# Substitutions in a nanobody against a DUF4280 protein

The target is a bacterial DUF4280 domain-containing protein, possibly one domain of a longer chain.

Target sequence: MKPLLIQGTMLKCSFGSAPAPLMVLPDKKVNSMLPVAVSADHVPFLNILPFGMCSNPANPMVMAATAAAMGALTPVPCIPCTAEAWSGACGKVKVKGKPALNLDARLNCLYGGSIQAAAPMQPTVLL

Starting nanobody: QVQLVESGGGLVQAGGSLRLSCAASGRTVSTYNMGWFRQAQGKEREFVATILRSGPDTYYTNSVKGRFTISRDDATNTVYLQMNSLKPEDTAIYYCAAFSSPLDYESELEEEYDYWGQGTQVTVSS

Predicted starting complex, target first:
């Protein structure tokens, strides 16, 4: 089985300047177990935090900032626009009946970025 | 280092009932996510049911929902599979299995389970 994504797993965006931690809010289980992410954990600023600066030339805000800088590509602060749920979730591993996310999970930003785990978790570092 | 021993298998007529037991030793069953798998002759081993260590949460494969019940008795360190309304398609070797993780999830994947019993045969005659 590929490593599961949990609270604090570092994510990267293909146009982001920095990684950001995945936020997985505990449902009703506030105990010693680490929350596992599910496909619904895609809400901007709740689950998905900004990836520093966005450098995608197709992002309208980058286009505007670049034009104001006389054509010099000018990144802008990331605003994650993750309207749809994660894809690529494992159907045979679940949390309360909901598909869990693993390294194959992908999330799209409407400003053109592709979001995924920044590095696989090694089995020897799992709790 | 938990050791698992299944019992309670046998021959039963279609429509009948049978209760499988999985006696554990070495460690308490409450430290593991426990599951039942089965393997019919000539087929791959398939997930049947699981009970999470963290509570009474149980999950079943679709073909047994409403007919099978997994339960756990911490006082006797035993996991049970109550099988009702048995069908010939339920004929298989039934395996008890366990895995431990600090993460709170259930798994139908047999490669997740580290500890296995020897299996007990269940035969349902038509």
């Amino acid at each position: 089985m590929k490593p599961l994504l949990i609270q604090g797993t570092m994510l990267k965006c293909s146009f982001g300047s920095a990684p950001a931690p995945l936020m997985v809010l505990p449902d009703k289980k506030v105990n010693s177990m680490l929350p596992v992410a599910v496909s619904a954990d895609h809400v901007p600023f709740l689950n998905i935090l900004p990836f520093g600066m966005c450098s995608n030339p197709a992002n309208p805000m980058v286009m505007a900032a670049t034009a104001a800088a006389m054509g010099a590509l000018t990144p802008v602060p990331c605003i994650p626009c993750t309207a749809e749920a994660w894809s690529g979730a494992c159907g045979k591993v679940k949390v309360k009946g909901k598909p869990a996310l693993n390294l194959d999970a992908r999330l799209n930003c409407l400003y053109g970025g592709s979001i995924q785990a920044a590095a696989p978790m090694q089995p020897t570092v799992l709790l | 280092q938990v050791q698992l021993v299944e019992s309670g298998g046998g021959l039963v007529q279609a429509g009948g009932s049978l209760r499988l037991s999985c006696a554990a030793s070495g460690r308490t069953v409450s430290t593991y996510n426990m599951g039942w798998f089965r393997q019919a002759q000539g087929k791959e081993r398939e997930f049947v049911a699981t009970i999470l260590r963290s509570g009474p949460d149980t999950y079943y494969t679709n073909s047994v929902k409403g007919r099978f019940t997994i339960s756990r008795d911490d006082a006797t360190n035993t996991v049970y599979l109550q099988m009702n309304s048995l069908k010939p398609e339920d004929t298989a070797i039934y395996y008890c299995a366990a895995f431990s993780s600090p993460l709170d999830y259930e798994s139908e994947l047999e490669e997740e389970y580290d500890y296995w019993g020897q299996g007990t045969q269940v035969t349902v005659s038509s």

The site is made of loops, including target residues M1 to I6, N31 to V36 and K92 to G97, and mixes hydrophobic side chains with lysines. The nanobody, numbered sequentially along its chain, meets it mainly through CDR3, while CDR2 reaches target K96. All structures and binding effects here are computed, not measured.

Each round alters the working design, the best so far, and only predicted improvements carry forward.

## Round 1: E106→Y/E112→D

Does E106→Y/E112→D in CDR3 tighten or loosen binding?

Prediction: Tightened, by the look of it. Binder Y106 keeps the backbone hydrogen bond and packing with target K94, and lies against G97 instead of hydrogen-bonding to it. The shorter D112 only grazes target M1 and V93.

Binder P102 and D104 gain backbone hydrogen bonds with target L34, and binder Y105 reaches V36, although binder L109 leaves M1 and V93. Better backbone pairing may explain the gain, but neither substitution can be credited alone. Both enter the working design.

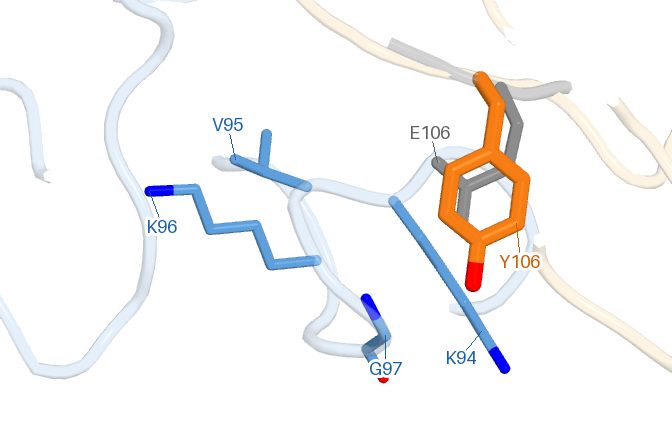
E106→Y near target K94 and G97, with the old side chain gray, the new one orange and target residues blue. Only one of the repeated predictions is pictured each time, with dashes for its possible hydrogen bonds; some don't hold up in repeat predictions, and the text doesn't count them.

## Round 2: L103→Y

Rate L103→Y in CDR3: helps, hurts or neutral?

Prediction: Helps. The leucine touches target L4, I6, L34 and V36; the tyrosine trades L4 for V125, its broad ring plausibly covering this hydrophobic patch better. Binder P102 also settles against target L34, while binder D104 leaves M33 and binder E108 loses a salt bridge to K92. Y103 joins the working design.

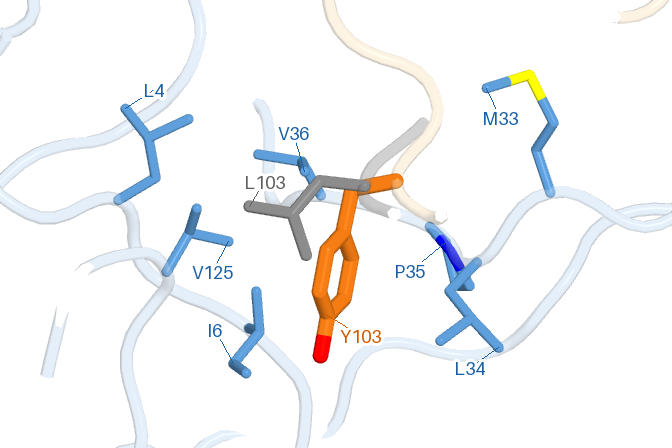
L103→Y among target I6, L34, V36 and V125.

## Round 3: E108→D

True or false: E108→D in CDR3 strengthens binding.

Prediction: False; binding gets much weaker. In the working design, binder E108 makes a backbone hydrogen bond with target K92, rests against K92 and K94, and forms a salt bridge with K94. The variant cannot be placed reliably. Aspartate keeps the charge but is one carbon shorter, so reach probably matters.

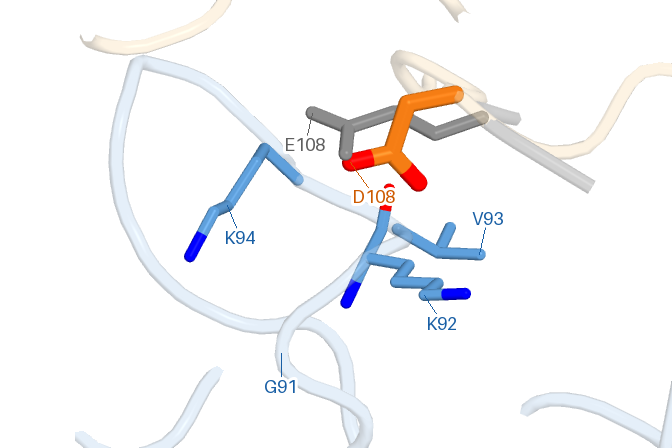
E108→D beside target K92 and K94.

## Round 4: D104→K

Would D104→K in CDR3 be worth keeping?

Prediction: No, binding declines sharply. Binder D104 hydrogen-bonds to the backbone of target L34 and V36 and nestles against L34 and P35. With lysine, no convincing complex emerges. A long, positive side chain may be a poor substitute for a short hydrogen-bond acceptor so close to the target's backbone.

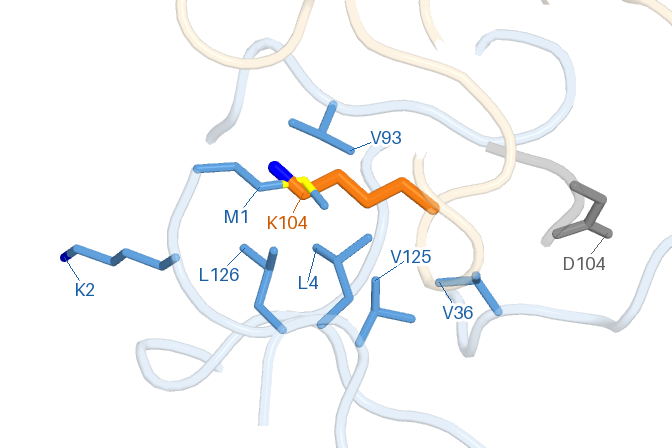
D104→K laid onto the earlier pose, with target M1, L4, V36 and V93.

## Round 5: D112→I

D112→I in CDR3: keep or toss?

Prediction: Toss; binding worsens greatly. Binder D112 now touches target M1 and hydrogen-bonds to its backbone. Isoleucine's side chain cannot form such a bond, which may be why the variant's position on the target becomes uncertain.

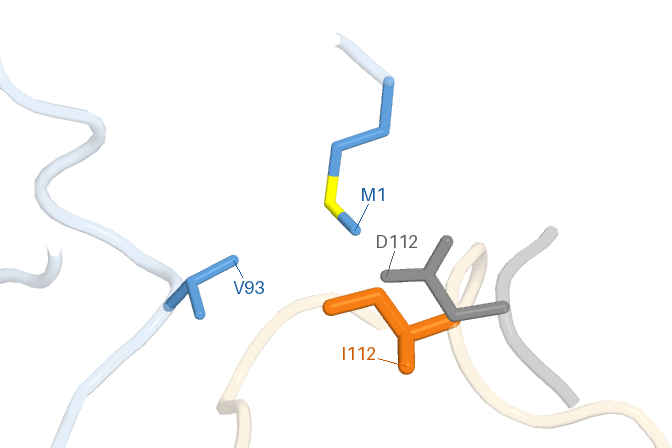
D112→I near target M1 and V93.

## Round 6: L109→G

With L109→G in CDR3, is binding tightened or loosened?

Prediction: Loosened, it appears. Binder L109 leans on target K92, which glycine hardly reaches, and binder Y105 loses contact with target V36. Removing the side chain likely costs packing and makes the loop more flexible.

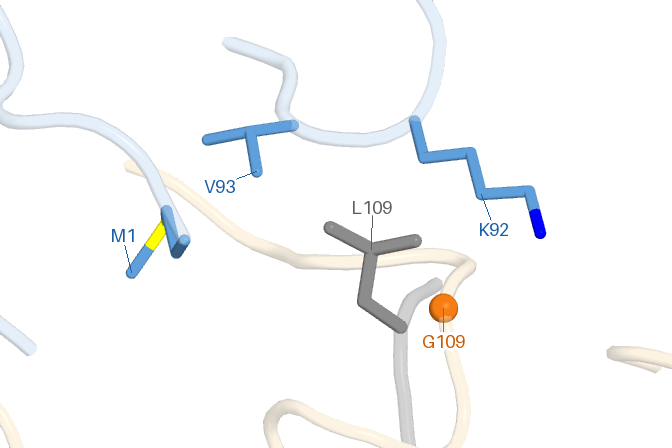
L109→G with target M1, K92 and V93.

## Round 7: P102→W

Does P102→W in CDR3 help, hurt or do neither?

Prediction: It hurts badly. Tryptophan preserves the backbone hydrogen bond with target L34 but packs against L127 instead of L34. The new contact apparently cannot replace proline's compact fit or its restraint on the loop.

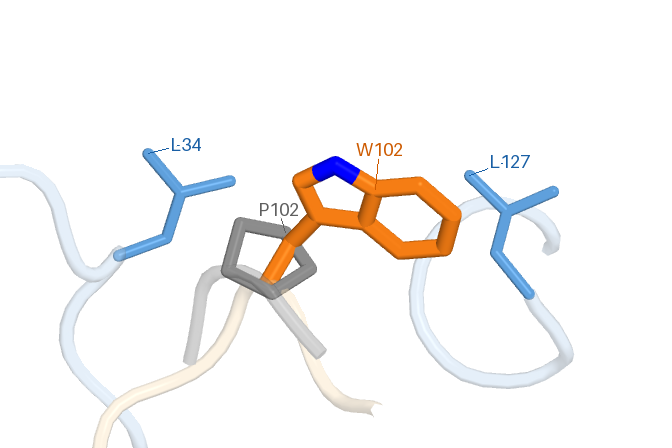
P102→W with target L34 and L127.

## Round 8: Y59→F

True or false: Y59→F in CDR2 strengthens binding.

Prediction: False; binding weakens greatly. Both rings lie against target K96, and only a hydroxyl is removed. The contacts do not explain the loss.

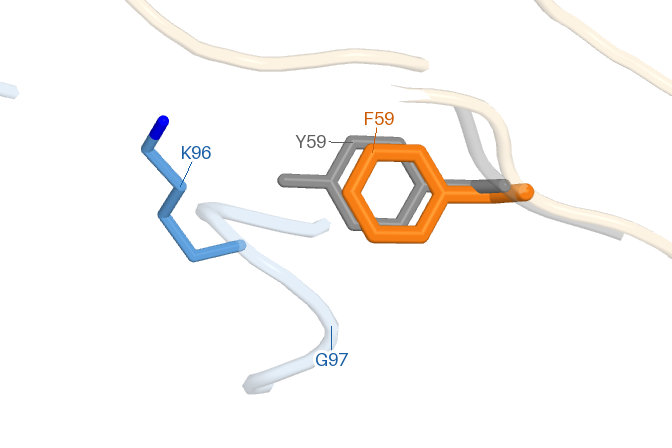
Y59→F beside target K96 and G97.

## Round 9: R53→D/S107→A

If R53→D/S107→A were adopted, would it be worth keeping?

Prediction: No, binding falls steeply. Binder R53, in CDR2, rests on target M33, while binder S107, in CDR3, merely brushes target K92 and V93. The variant finds no dependable placement. Shortening and reversing the charge of residue 53, removing the serine hydroxyl, or both could be responsible.

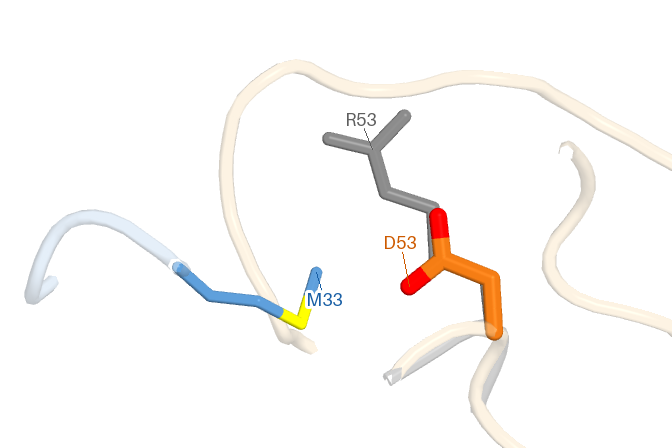
R53→D laid onto the earlier pose, beside target M33.

## Round 10: P102→G/S107→P

P102→G/S107→P in CDR3: keep or toss?

Prediction: Toss; binding is far worse, and the binding mode is unresolved. Glycine removes the ring that touches target L34, while proline constrains the backbone near target K92 and V93. Either could distort the loop, and this round cannot separate them.

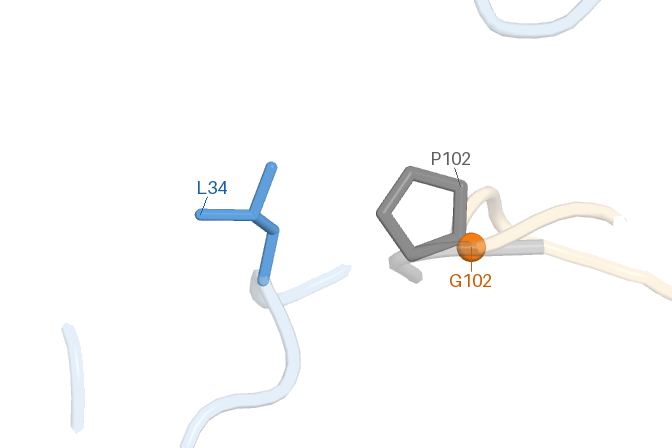
P102→G laid onto the earlier pose, beside target L34.

## Round 11: S107→I

Does S107→I in CDR3 tighten or loosen binding?

Prediction: Loosened, and by a lot. Serine skims target K92 and V93, and isoleucine skims M1 and K92, so the contacts say little. Perhaps a small polar residue supports the loop's shape, an idea consistent with the alanine and proline variants.

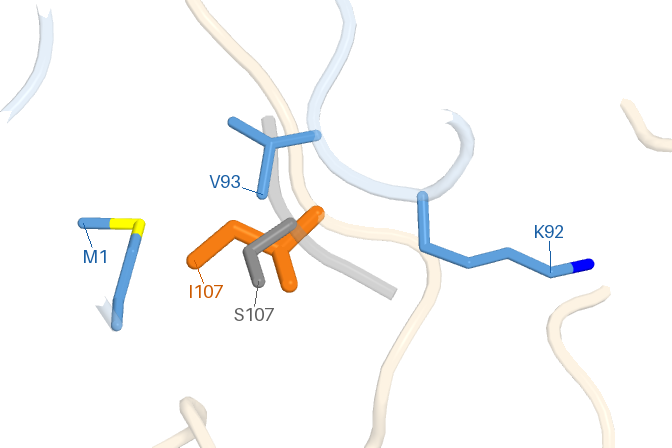
S107→I near target M1, K92 and V93.

## Round 12: Y103→W/L109→M

Rate Y103→W/L109→M in CDR3: helps, hurts or neutral?

Prediction: Hurts severely. Binder Y103 covers target I6, L34, V36 and V125, and binder L109 meets target K92; the variant yields no trustworthy arrangement. Tryptophan may be too bulky or methionine too flexible, but the blame cannot be assigned.

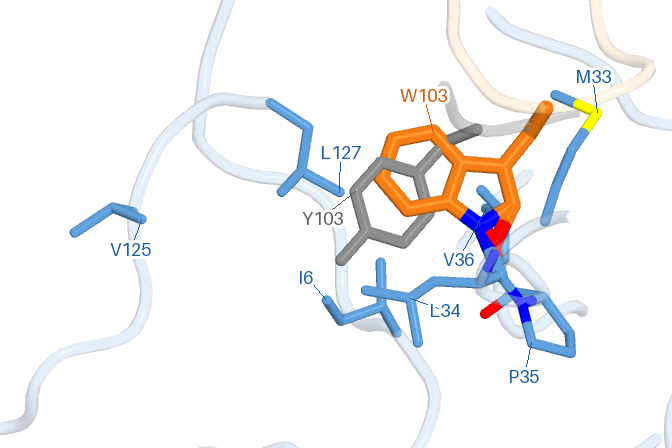
Y103→W among target I6, L34, V36 and V125.

## Round 13: Y105→K

True or false: Y105→K in CDR3 strengthens binding.

Prediction: False; binding becomes far weaker. Binder Y105 sits among target M1, L4, V36, V93 and V125, whereas the lysine variant cannot be positioned with confidence. A flexible, charged chain is probably a poor replacement for tyrosine in these hydrophobic surroundings.

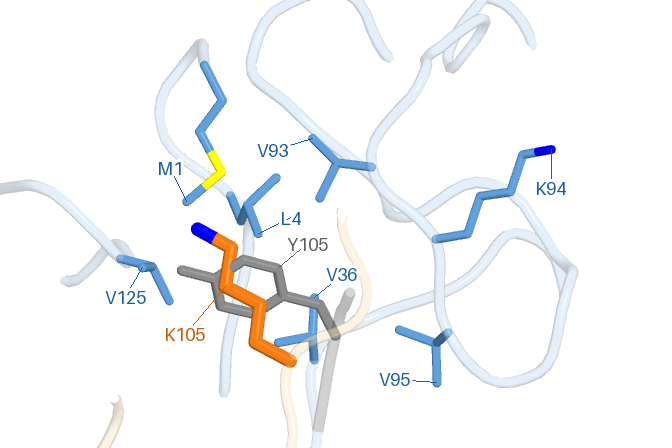
Y105→K laid onto the earlier pose, among target M1, L4, V36, V93 and V125.

## Round 14: D104→M/S107→L

Would D104→M/S107→L in CDR3 be worth adopting?

Prediction: No, binding drops heavily, and no clear complex forms in the model. Hydrophobic chains replace the binder's aspartate beside target L34 to V36 and its serine near target K92 and V93. Each position has already fared poorly with another large residue, so either change could suffice.

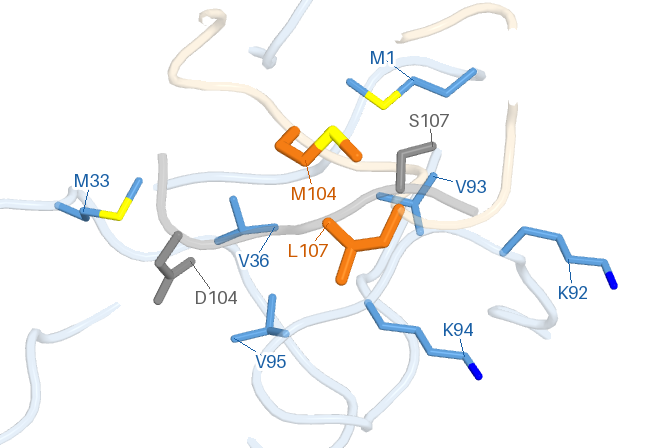
D104→M/S107→L laid onto the earlier pose, with target M33, V36, K92 and V93.

## Round 15: Y106→F/D112→Y

Y106→F/D112→Y in CDR3: keep or toss?

Prediction: Toss; binding suffers greatly, leaving the placement in doubt. Binder residue 106, against target K94 and G97, loses its hydroxyl, and a bulky ring replaces the aspartate bonded to target M1. Round 5 makes the lost aspartate a plausible cause, without clearing F106.

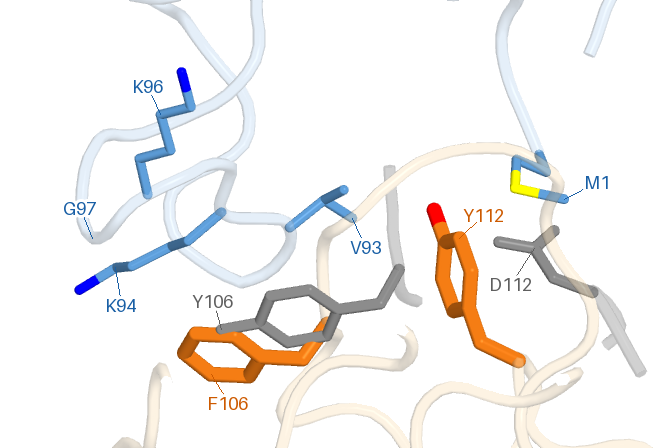
Y106→F/D112→Y with target M1, K94 and G97.

## Round 16: Y105→F

With Y105→F in CDR3, is binding tightened or loosened?

Prediction: Loosened considerably. Phenylalanine would seem to suit the hydrophobic cluster around target L4, V36 and V93, yet the variant has no reliable binding mode. With round 13, this suggests that tyrosine's hydroxyl matters along with its ring, though the modelled contacts do not show why.

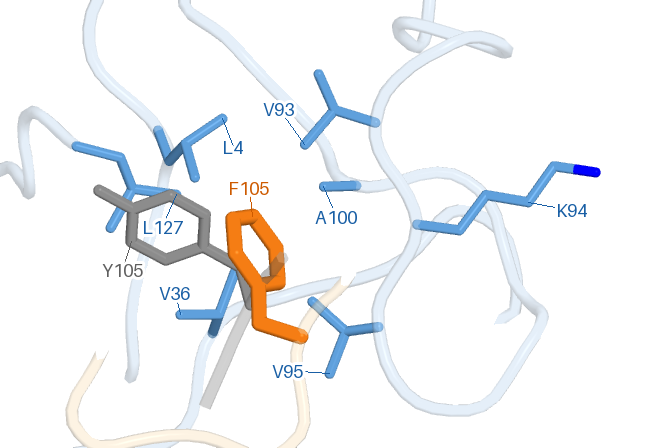
Y105→F near target L4, V36 and V93.

## What this target wants

The best design comes from round 2 and carries L103→Y/E106→Y/E112→D. It is predicted to bind far better than the start, with moderate confidence in its interface.

Final nanobody: QVQLVESGGGLVQAGGSLRLSCAASGRTVSTYNMGWFRQAQGKEREFVATILRSGPDTYYTNSVKGRFTISRDDATNTVYLQMNSLKPEDTAIYYCAAFSSPYDYYSELEEDYDYWGQGTQVTVSS

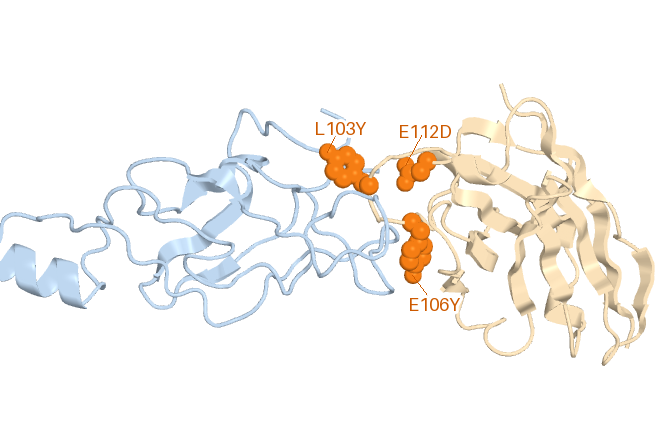
The final complex, with the target pale blue, the binder pale orange and the changed side chains as orange spheres.

The predictions favor a CDR3 that pairs its backbone with two target loops: binder P102 and D104 with L34, and binder Y106 and E108 with K94 and K92. Tyrosines at binder positions 103 and 105 cover the hydrophobic patch around target V36 and V125.

Around this core, they favor binder acids with the appropriate reach: aspartate at 104, glutamate at 108 for target K94, and aspartate at 112 for target M1. Proline at 102, serine at 107, leucine at 109 and tyrosine at 59 each beat the single replacement tested alone. Support for binder R53, Y106 and the choice of D112 over glutamate comes only from paired substitutions.

The predictions argue against lysine at 104 or 105, bulk at 102 or 107, glycine at 109 and isoleucine at 112. Even conservative changes, such as shortening E108 or removing the hydroxyl from Y59 or Y105, carry a large predicted cost.